# Editing a nanobody against a Campylobacter lysozyme inhibitor

The starting design was a 117-residue nanobody (VHH) that sat against the strands and loops of a Campylobacter lysozyme inhibitor, using all three CDR loops and part of its framework.

Target: MVKKIVVFYFIALAFMAHNAYAKDINLTGIYKNEPCNISIEITKNTNKAKYFYKIVDNNQTKSQGYISSIKSNGEGGFYIKFKKIDGMYENGSIVIQNYGNSMNEYNHFEDCDSKYLKFDK

Starting design: QVQLAESGGGLVQPGGSLRLSCSASGGKDRILPEGWYRQAPGKQRELVASINYVAMGKTNYADSVKGRFTISRDNVEKRVYLEMNNLKPEDTAVYYCNAENLAGEYWGQGTQVTVSS

Here is the predicted structure of the unmutated complex.
Amino acid sequence: MVKKIVVFYFIALAFMAHNAYAKDINLTGIYKNEPCNISIEITKNTNKAKYFYKIVDNNQTKSQGYISSIKSNGEGGFYIKFKKIDGMYENGSIVIQNYGNSMNEYNHFEDCDSKYLKFDK
Amino acid sequence: QVQLAESGGGLVQPGGSLRLSCSASGGKDRILPEGWYRQAPGKQRELVASINYVAMGKTNYADSVKGRFTISRDNVEKRVYLEMNNLKPEDTAVYYCNAENLAGEYWGQGTQVTVSS
Repeated sequence: MVKKIVVFYFIALAFMAHNAYAKDINLTGIYKNEPCNISIEITKNTNKAKYFYKIVDNNQTKSQGYISSIKSNGEGGFYIKFKKIDGMYENGSIVIQNYGNSMNEYNHFEDCDSKYLKFDK
Repeated sequence: QVQLAESGGGLVQPGGSLRLSCSASGGKDRILPEGWYRQAPGKQRELVASINYVAMGKTNYADSVKGRFTISRDNVEKRVYLEMNNLKPEDTAVYYCNAENLAGEYWGQGTQVTVSS
């Protein structure tokens, strides 16, 4: 009896830990890059169980919509796509890639000099 | 003070292989090498391979190295590699790794690759 209870408890704990890990991510909040005066507001749409984002660049809405992709990066963070803007959630912050390179050219925030922009709550 | 260090260069015969490594140390922010450039004598420095930091590690290659070179990254060890196969005399150059982060752009000192029979 005791051995069966211990084994059942281990199985239940493993299952709960796995499910809790999948449910722990909450992206909601306002993330700010102060030097460039850019913000990312993330809210959750209860009707569709999806995240909605709004990126504000110097008090003007730059981009908004549903987050199209959230994928684990294998290290406790997540790759996030804001339409065509690539980003990563890591340690409570979001990092966005602002511009590309000679083999893939783009520039999302032209008044901002940094290739990577960090956004903190 | 971020520091980048390249290793793995050397002399190799045509058709041979080399594996370059680049490590990053120092700094407070996440800093990962993102690309390999090369510069042959009398030529401009050129980007030959890149690996995206925030877009699931998407890679890009110069046409001259596609199918022969592979860039990869170890996020835990903060290393970037360039696997170079079927090397040609035209690949002879100093190879530099590069990183860019919130604080600026950083370069290694370079490692010489010489492909000669």

Residues are numbered sequentially along each chain, not by an antibody scheme. The binder's CDR2 lay across the target's Tyr79, Asp86, Met88 and Gln97, while CDR3 covered Lys115, Tyr116 and Lys118. CDR1 formed salt bridges, and the framework met the target's loop around Asn101.

All structures, and all verdicts on whether binding rose, fell or held, were computed rather than measured. Each step was compared with the template, the best design up to that point.

## Step 1: p.Val54Ile/p.Gly57Asn

This CDR2 pair came out ahead in the prediction and became the template. Ile54 kept valine's contacts with the target's Asp86, Gly87 and Tyr116, but exchanged Met88 and Gln97 for Val95. Asn57, like glycine, only brushed the target's Tyr79, and the binder's Tyr53 left Tyr116. Isoleucine's extra carbon may have suited the hydrophobic patch, though neither edit was isolated.

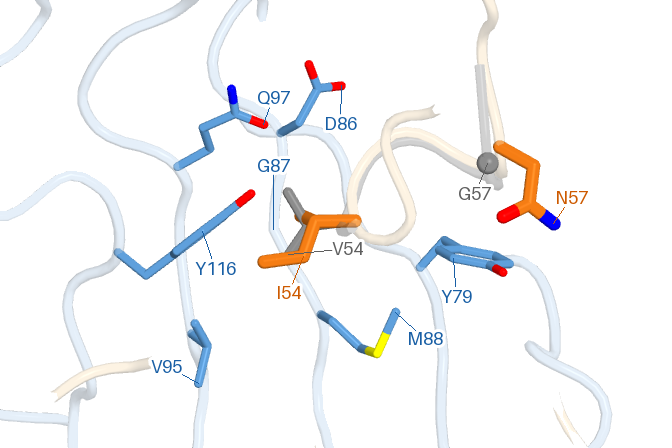
The edits p.Val54Ile/p.Gly57Asn beside target Tyr79, Met88, Val95 and Tyr116, with old side chains gray, new ones orange and target residues blue. The close-ups each come from a single predicted structure, whose polar contacts are dashed; some don't hold up in repeat predictions, and the text doesn't count them.

## Step 2: p.Ser50Gly/p.Ile54Val

The prediction put this variant far behind. Removing the hydroxyl of CDR2's Ser50 ended its hydrogen bond to the target's Asn101, a plausible cost, while Val54 resumed its original contacts. The binder's Lys58 gained a salt bridge with the target's Asp86 but also approached the like-charged Lys81.

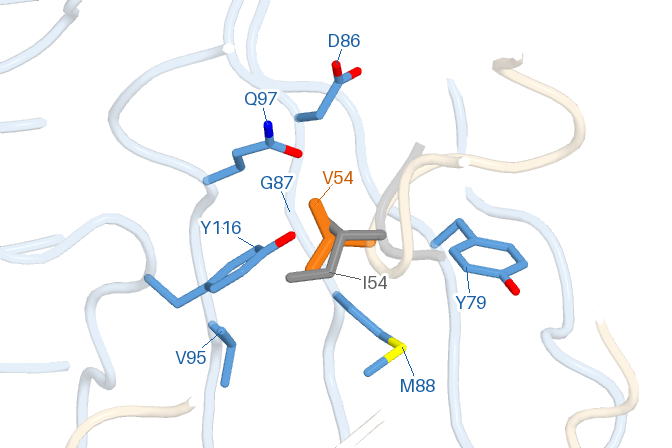
The edit p.Ile54Val with target Asp86, Met88, Val95 and Tyr116.

## Step 3: p.Asp29Phe/p.Asn57Gly

These edits came out behind in the prediction. Position 29 in CDR1 made no lasting contact as either residue, and Gly57 lost asparagine's light touch on the target's Tyr79. Such small contact changes offered little explanation.

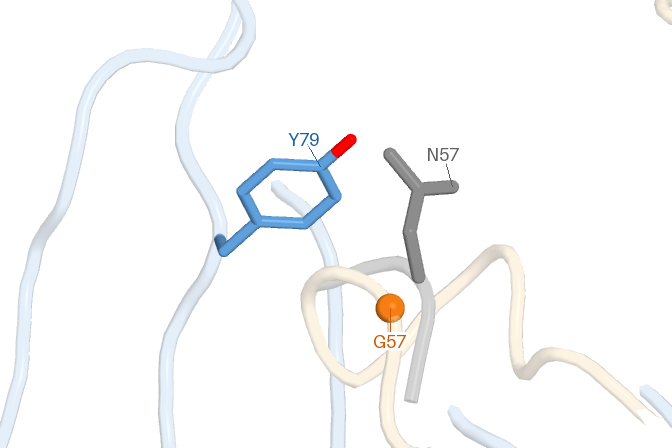
The edit p.Asn57Gly beside target Tyr79.

## Step 4: p.Tyr53Asn/p.Asn57Leu

This pair fell far behind in the prediction. The ring of Tyr53 had rested on the target's Met88, whereas the smaller, polar Asn53 hydrogen-bonded to the target's Tyr106 in a shifted pose. Leu57 still only grazed Tyr79. The shift broke hydrogen bonds from the binder's Ser50 and Glu34 to the target's Asn101 and Tyr116, respectively, suggesting that the ring had helped seat CDR2.

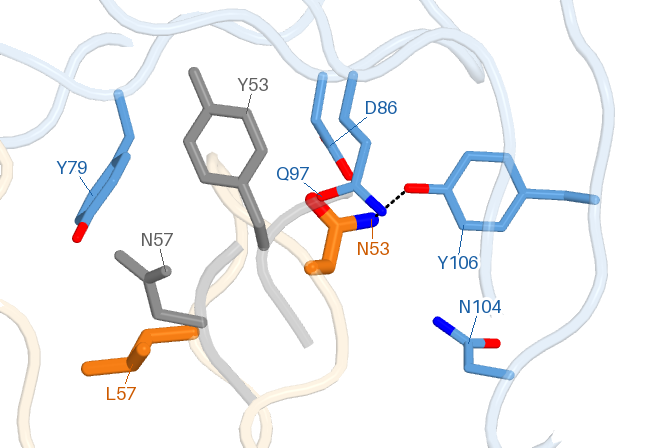
The edits p.Tyr53Asn/p.Asn57Leu with target Tyr79, Gln97 and Tyr106, the old binder laid onto the new pose.

## Step 5: p.Tyr53Phe/p.Met56Leu

The variant landed behind the template in the prediction. Phe53 only skimmed the target's Tyr79 and Met88, where tyrosine had packed against Met88. Leu56 retained methionine's partners, the target's Lys71 and Tyr79, though a shorter, branched side chain may have fitted them less well.

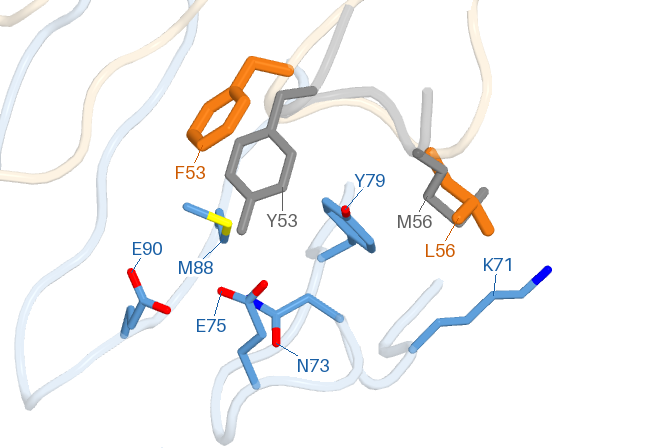
The edits p.Tyr53Phe/p.Met56Leu with target Lys71, Tyr79 and Met88.

## Step 6: p.Met56Gly/p.Ala103Leu

Here the prediction placed the design far behind. No reliable pose emerged, so new contacts could not be read. Glycine removed the side chain that had lain against the target's Lys71 and Tyr79, while leucine added bulk at a CDR3 position that had made no stable contact.

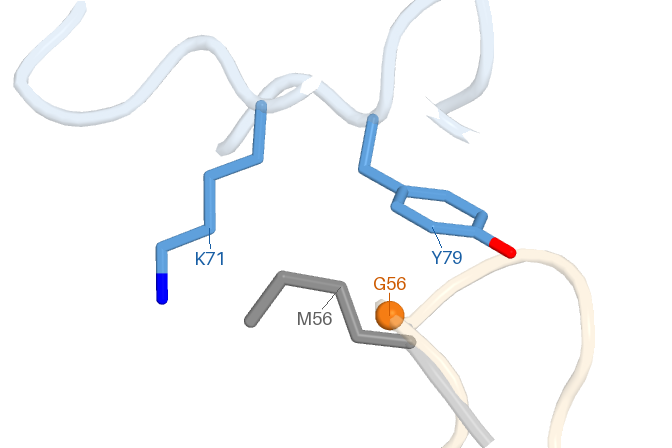
The edit p.Met56Gly with target Lys71 and Tyr79.

## Step 7: p.Met56Gly/p.Glu100Asp

This combination came out behind in the prediction. In CDR3, Asp100 kept glutamate's packing against the target's Lys115 and Tyr116 and added a salt bridge to Lys115. Gly56, however, lost the target's Lys71 and scarcely reached Tyr79. The missing methionine probably outweighed the new charge pair.

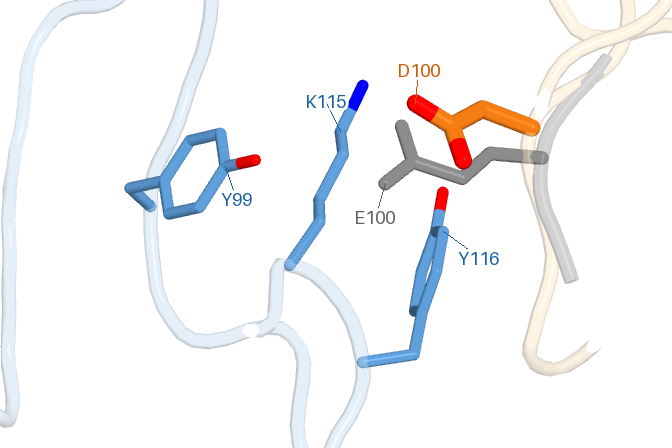
The edit p.Glu100Asp with target Lys115 and Tyr116.

## Step 8: p.Glu100Asp/p.Leu102Arg

The prediction left this CDR3 pair far behind. Leu102 had lain against the target's Tyr116 and Lys118, but in a shifted pose Arg102 reached Tyr99, Asn107 and their neighbors. Asp100 bridged to the target's Lys115, while the binder's Leu47 and Ser50 both lost the target's Asn101. Arginine's many new contacts apparently did not repay the loss of the original seating.

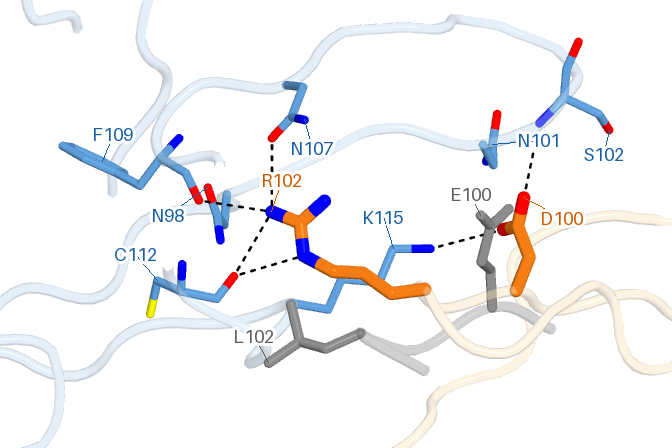
The edits p.Glu100Asp/p.Leu102Arg with target Asn101, Asn107 and Lys115, the old binder laid onto the new pose.

## Step 9: p.Lys28Ser/p.Ala55Ser

These edits ran about level in the prediction and were not kept. Position 28 in CDR1 had no steady partner before or after. Ser55 preserved alanine's packing against the target's Asp86 and added a hydrogen bond, which may merely have replaced bonds to water.

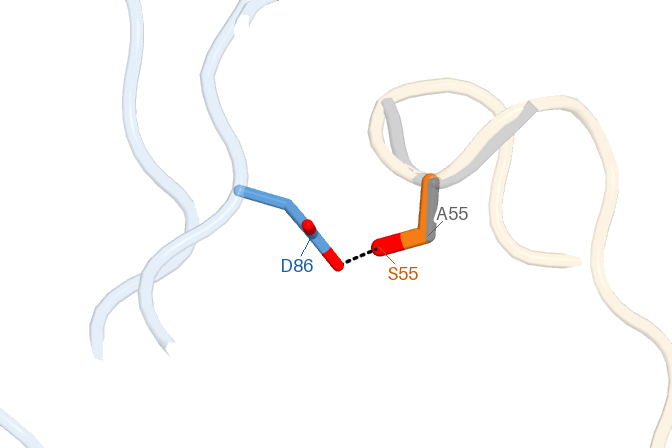
The edit p.Ala55Ser beside target Asp86.

## Step 10: p.Ile54Trp/p.Leu102Asp

The design came out behind in the prediction. Bulky Trp54 retained the target's Val95 and Tyr116 and gained Met88, but lost Asp86 and Gly87. Asp102 gave up leucine's contacts with the target's Tyr116 and Lys118 and formed no salt bridge in return. Either change could have been responsible.

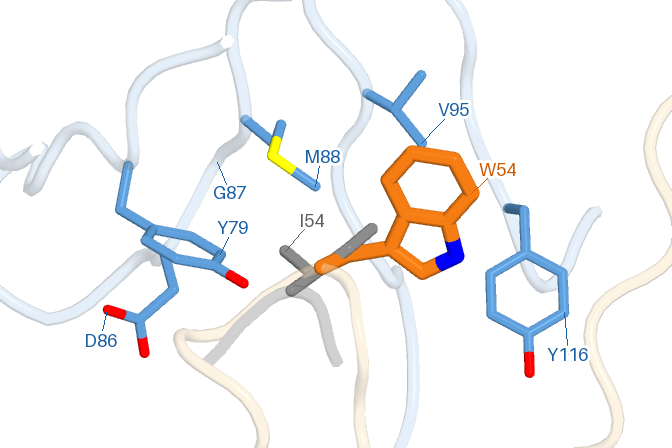
The edit p.Ile54Trp with target Asp86, Gly87, Met88, Val95 and Tyr116.

## Step 11: p.Tyr53Phe/p.Glu100Gln

This pair moved ahead in the prediction, and both edits entered the template. Phe53 still rested on the target's Met88, and Gln100 on Lys115 and Tyr116. Removing a hydroxyl and a charge may have made burial cheaper, but the unchanged contacts did not explain the gain.

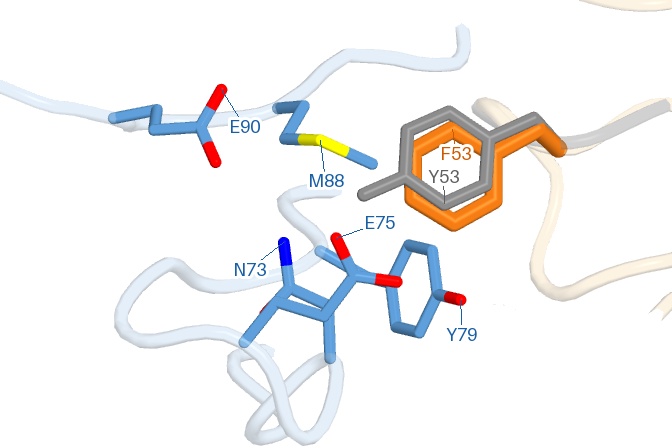
The edit p.Tyr53Phe with target Tyr79 and Met88.

## Step 12: p.Leu32Met/p.Leu102Gly

In the prediction, this variant dropped far behind. Leu32 in CDR1 had packed against the target's Tyr116, a contact that Met32 did not hold. Gly102 lost the target's Lys118 and only brushed Ser114 and Tyr116. Taking both leucines away from the same aromatic ring probably stripped useful hydrophobic cover.

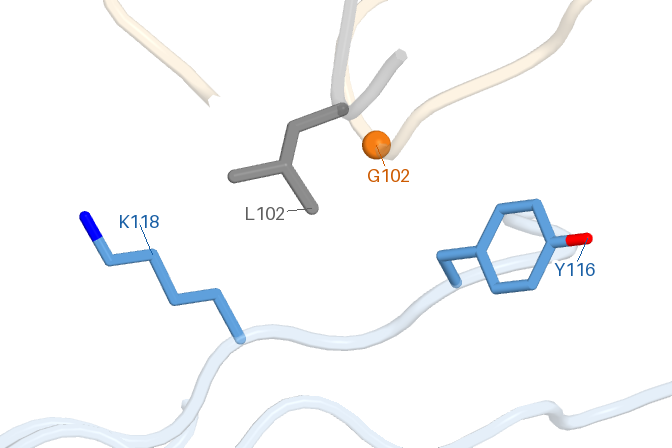
The edit p.Leu102Gly with target Tyr116 and Lys118.

## Step 13: p.Phe53Tyr/p.Asn57Gly

Restoring these starting residues put the design behind in the prediction. Tyr53 only grazed the target's Tyr79 and Met88, where phenylalanine had packed against Met88, and Gly57 lost touch with Tyr79. As in step 3, glycine at 57 accompanied a decline, perhaps because it loosened the loop.

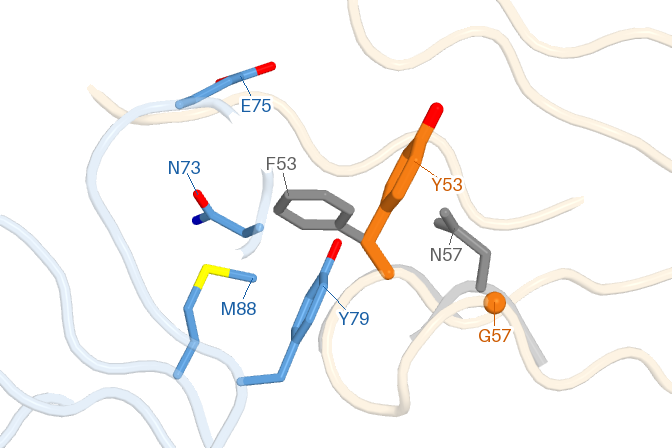
The edits p.Phe53Tyr/p.Asn57Gly with target Tyr79 and Met88.

## Step 14: p.Pro33Ala/p.Gln100Asp

The pair came out ahead in the prediction and was carried forward. Gln100 had simply packed against the target's Lys115 and Tyr116, whereas Asp100 formed a salt bridge with the first and a hydrogen bond with the second, taking over from the binder's Glu34. In CDR1, Ala33 lightly touched the target's Tyr116, which proline had not, and the binder's Arg30 gained the target's Met88.

Aspartate had trailed in steps 7 and 8, but there Met56 or Leu102 had also been replaced. Its benefit here may have depended on keeping those residues, or on removing the rigid proline.

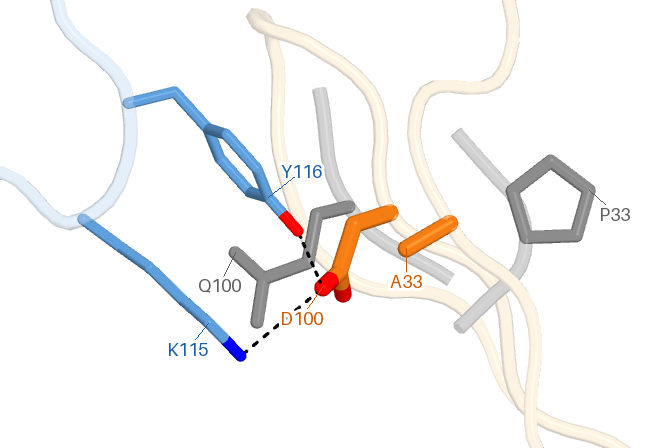
The edits p.Pro33Ala/p.Gln100Asp with target Lys115 and Tyr116.

## Step 15: p.Leu32Tyr/p.Asn57Thr

This variant finished behind in the prediction. Tyr32 kept leucine's partners, the target's Val95 and Tyr116, while Thr57 lost the faint contact with Tyr79. The binder's framework Lys78 also lost a salt bridge to the target's Glu75. The contacts did not single out a cause.

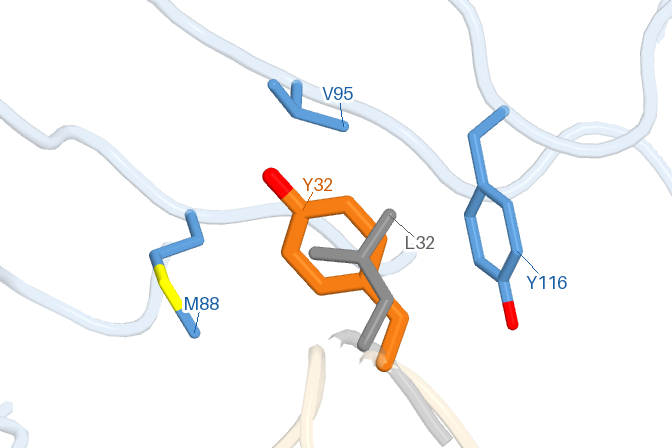
The edit p.Leu32Tyr with target Met88, Val95 and Tyr116.

## Step 16: p.Lys28Ser/p.Asp29Leu

The prediction had this pair roughly even with the template, which stayed in place. Neither CDR1 position engaged the target before or after, consistent with their tolerating the loss of charge.

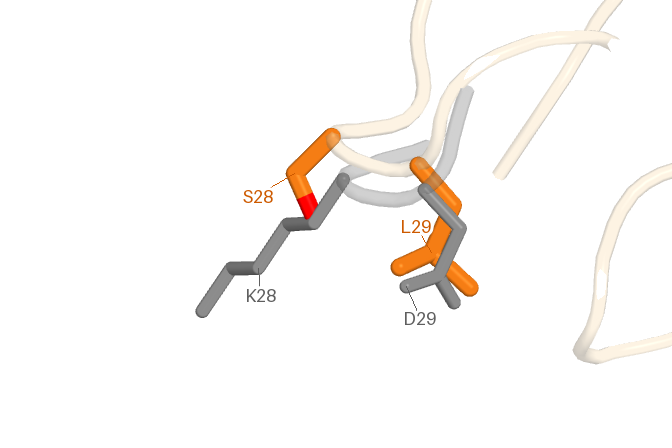
The edits p.Lys28Ser/p.Asp29Leu, with no target residue near enough to draw.

## Step 17: p.Lys28Ser/p.Phe53Tyr

These edits also drew about level in the prediction and were not adopted. Ser28 made no steady contact, and either ring at 53 only skimmed the target's Tyr79 and Met88. The binder's Lys78 lost its bridge to the target's Glu75 at no evident cost. Tolerance of tyrosine here pointed toward Gly57 as the liability in step 13, although the templates differed.

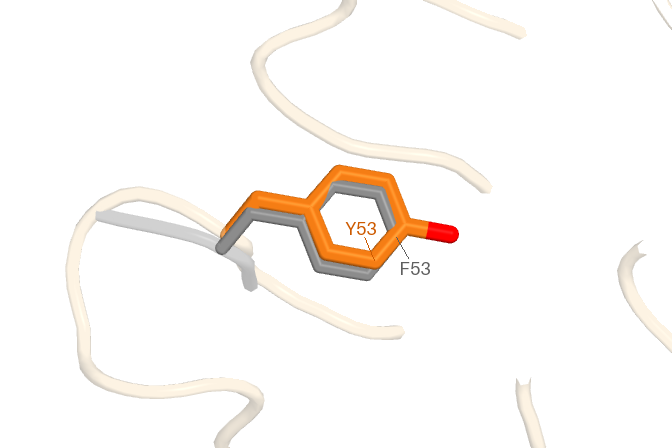
The edit p.Phe53Tyr, with no target residue near enough to draw.

## Step 18: p.Arg30Ser/p.Ala55Leu

The design came out behind in the prediction. Arg30 had formed salt bridges with the target's Glu75 and Glu90 and lain against Met88, but short, neutral Ser30 hardly reached Glu90. Leu55 still met the target's Asp86, while the binder's Ser50 lost its hydrogen bond to the target's Asn101. The lost charge pairs were a likely contributor.

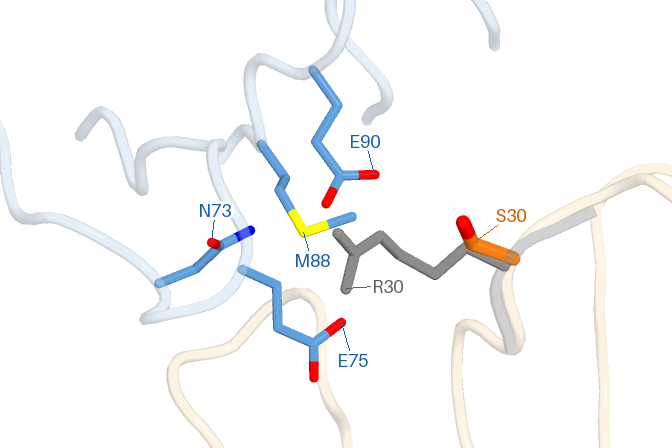
The edit p.Arg30Ser with target Glu75, Met88 and Glu90.

## The final design

The best design came from step 14 and differed from the start by p.Pro33Ala/p.Tyr53Phe/p.Val54Ile/p.Gly57Asn/p.Glu100Asp. It came out far ahead of the starting design in the prediction, with a confidently modelled interface.

Final design: QVQLAESGGGLVQPGGSLRLSCSASGGKDRILAEGWYRQAPGKQRELVASINFIAMNKTNYADSVKGRFTISRDNVEKRVYLEMNNLKPEDTAVYYCNADNLAGEYWGQGTQVTVSS

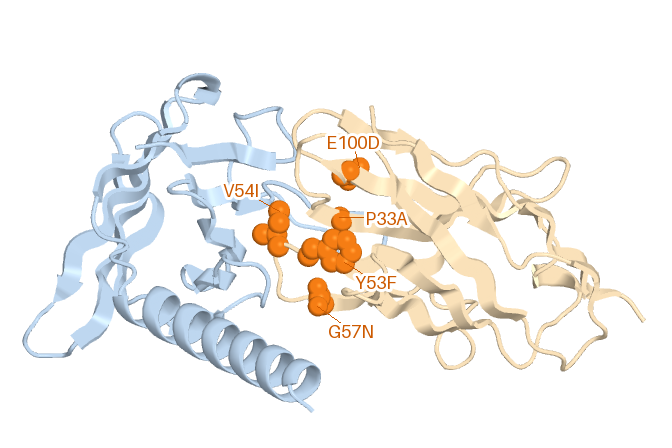
The whole final complex, with the target pale blue, the binder pale orange and side chains that differ from the start as orange spheres.

## What this target wants from a binder

Since edits came in pairs, preferences at single positions remained inferences. The predictions favored aliphatic side chains at binder positions 32, 54 and 102 (leucine, isoleucine and leucine) around the target's Val95, Tyr116 and Lys118, and a long, flexible methionine at 56 against its Lys71 and Tyr79.

They also favored complementary charges, with the binder's Arg30 facing the target's Glu75 and Glu90, and its Asp100 facing Lys115. The binder's Ser50 and Asn52 supplied hydrogen bonds to the target's Asn101 and Gln97, supported by framework Leu47 and Asn60 against the target's Met103. Binder position 53 appeared to suit either phenylalanine or tyrosine, 55 a small residue and 57 asparagine, while 28 and 29 seemed to offer little gain.

The predictions argued against glycine at binder positions 50, 56, 57 or 102, against a charge at 102, and against edits that shifted the pose or pulled the binder's Ser50 away from the target's Asn101.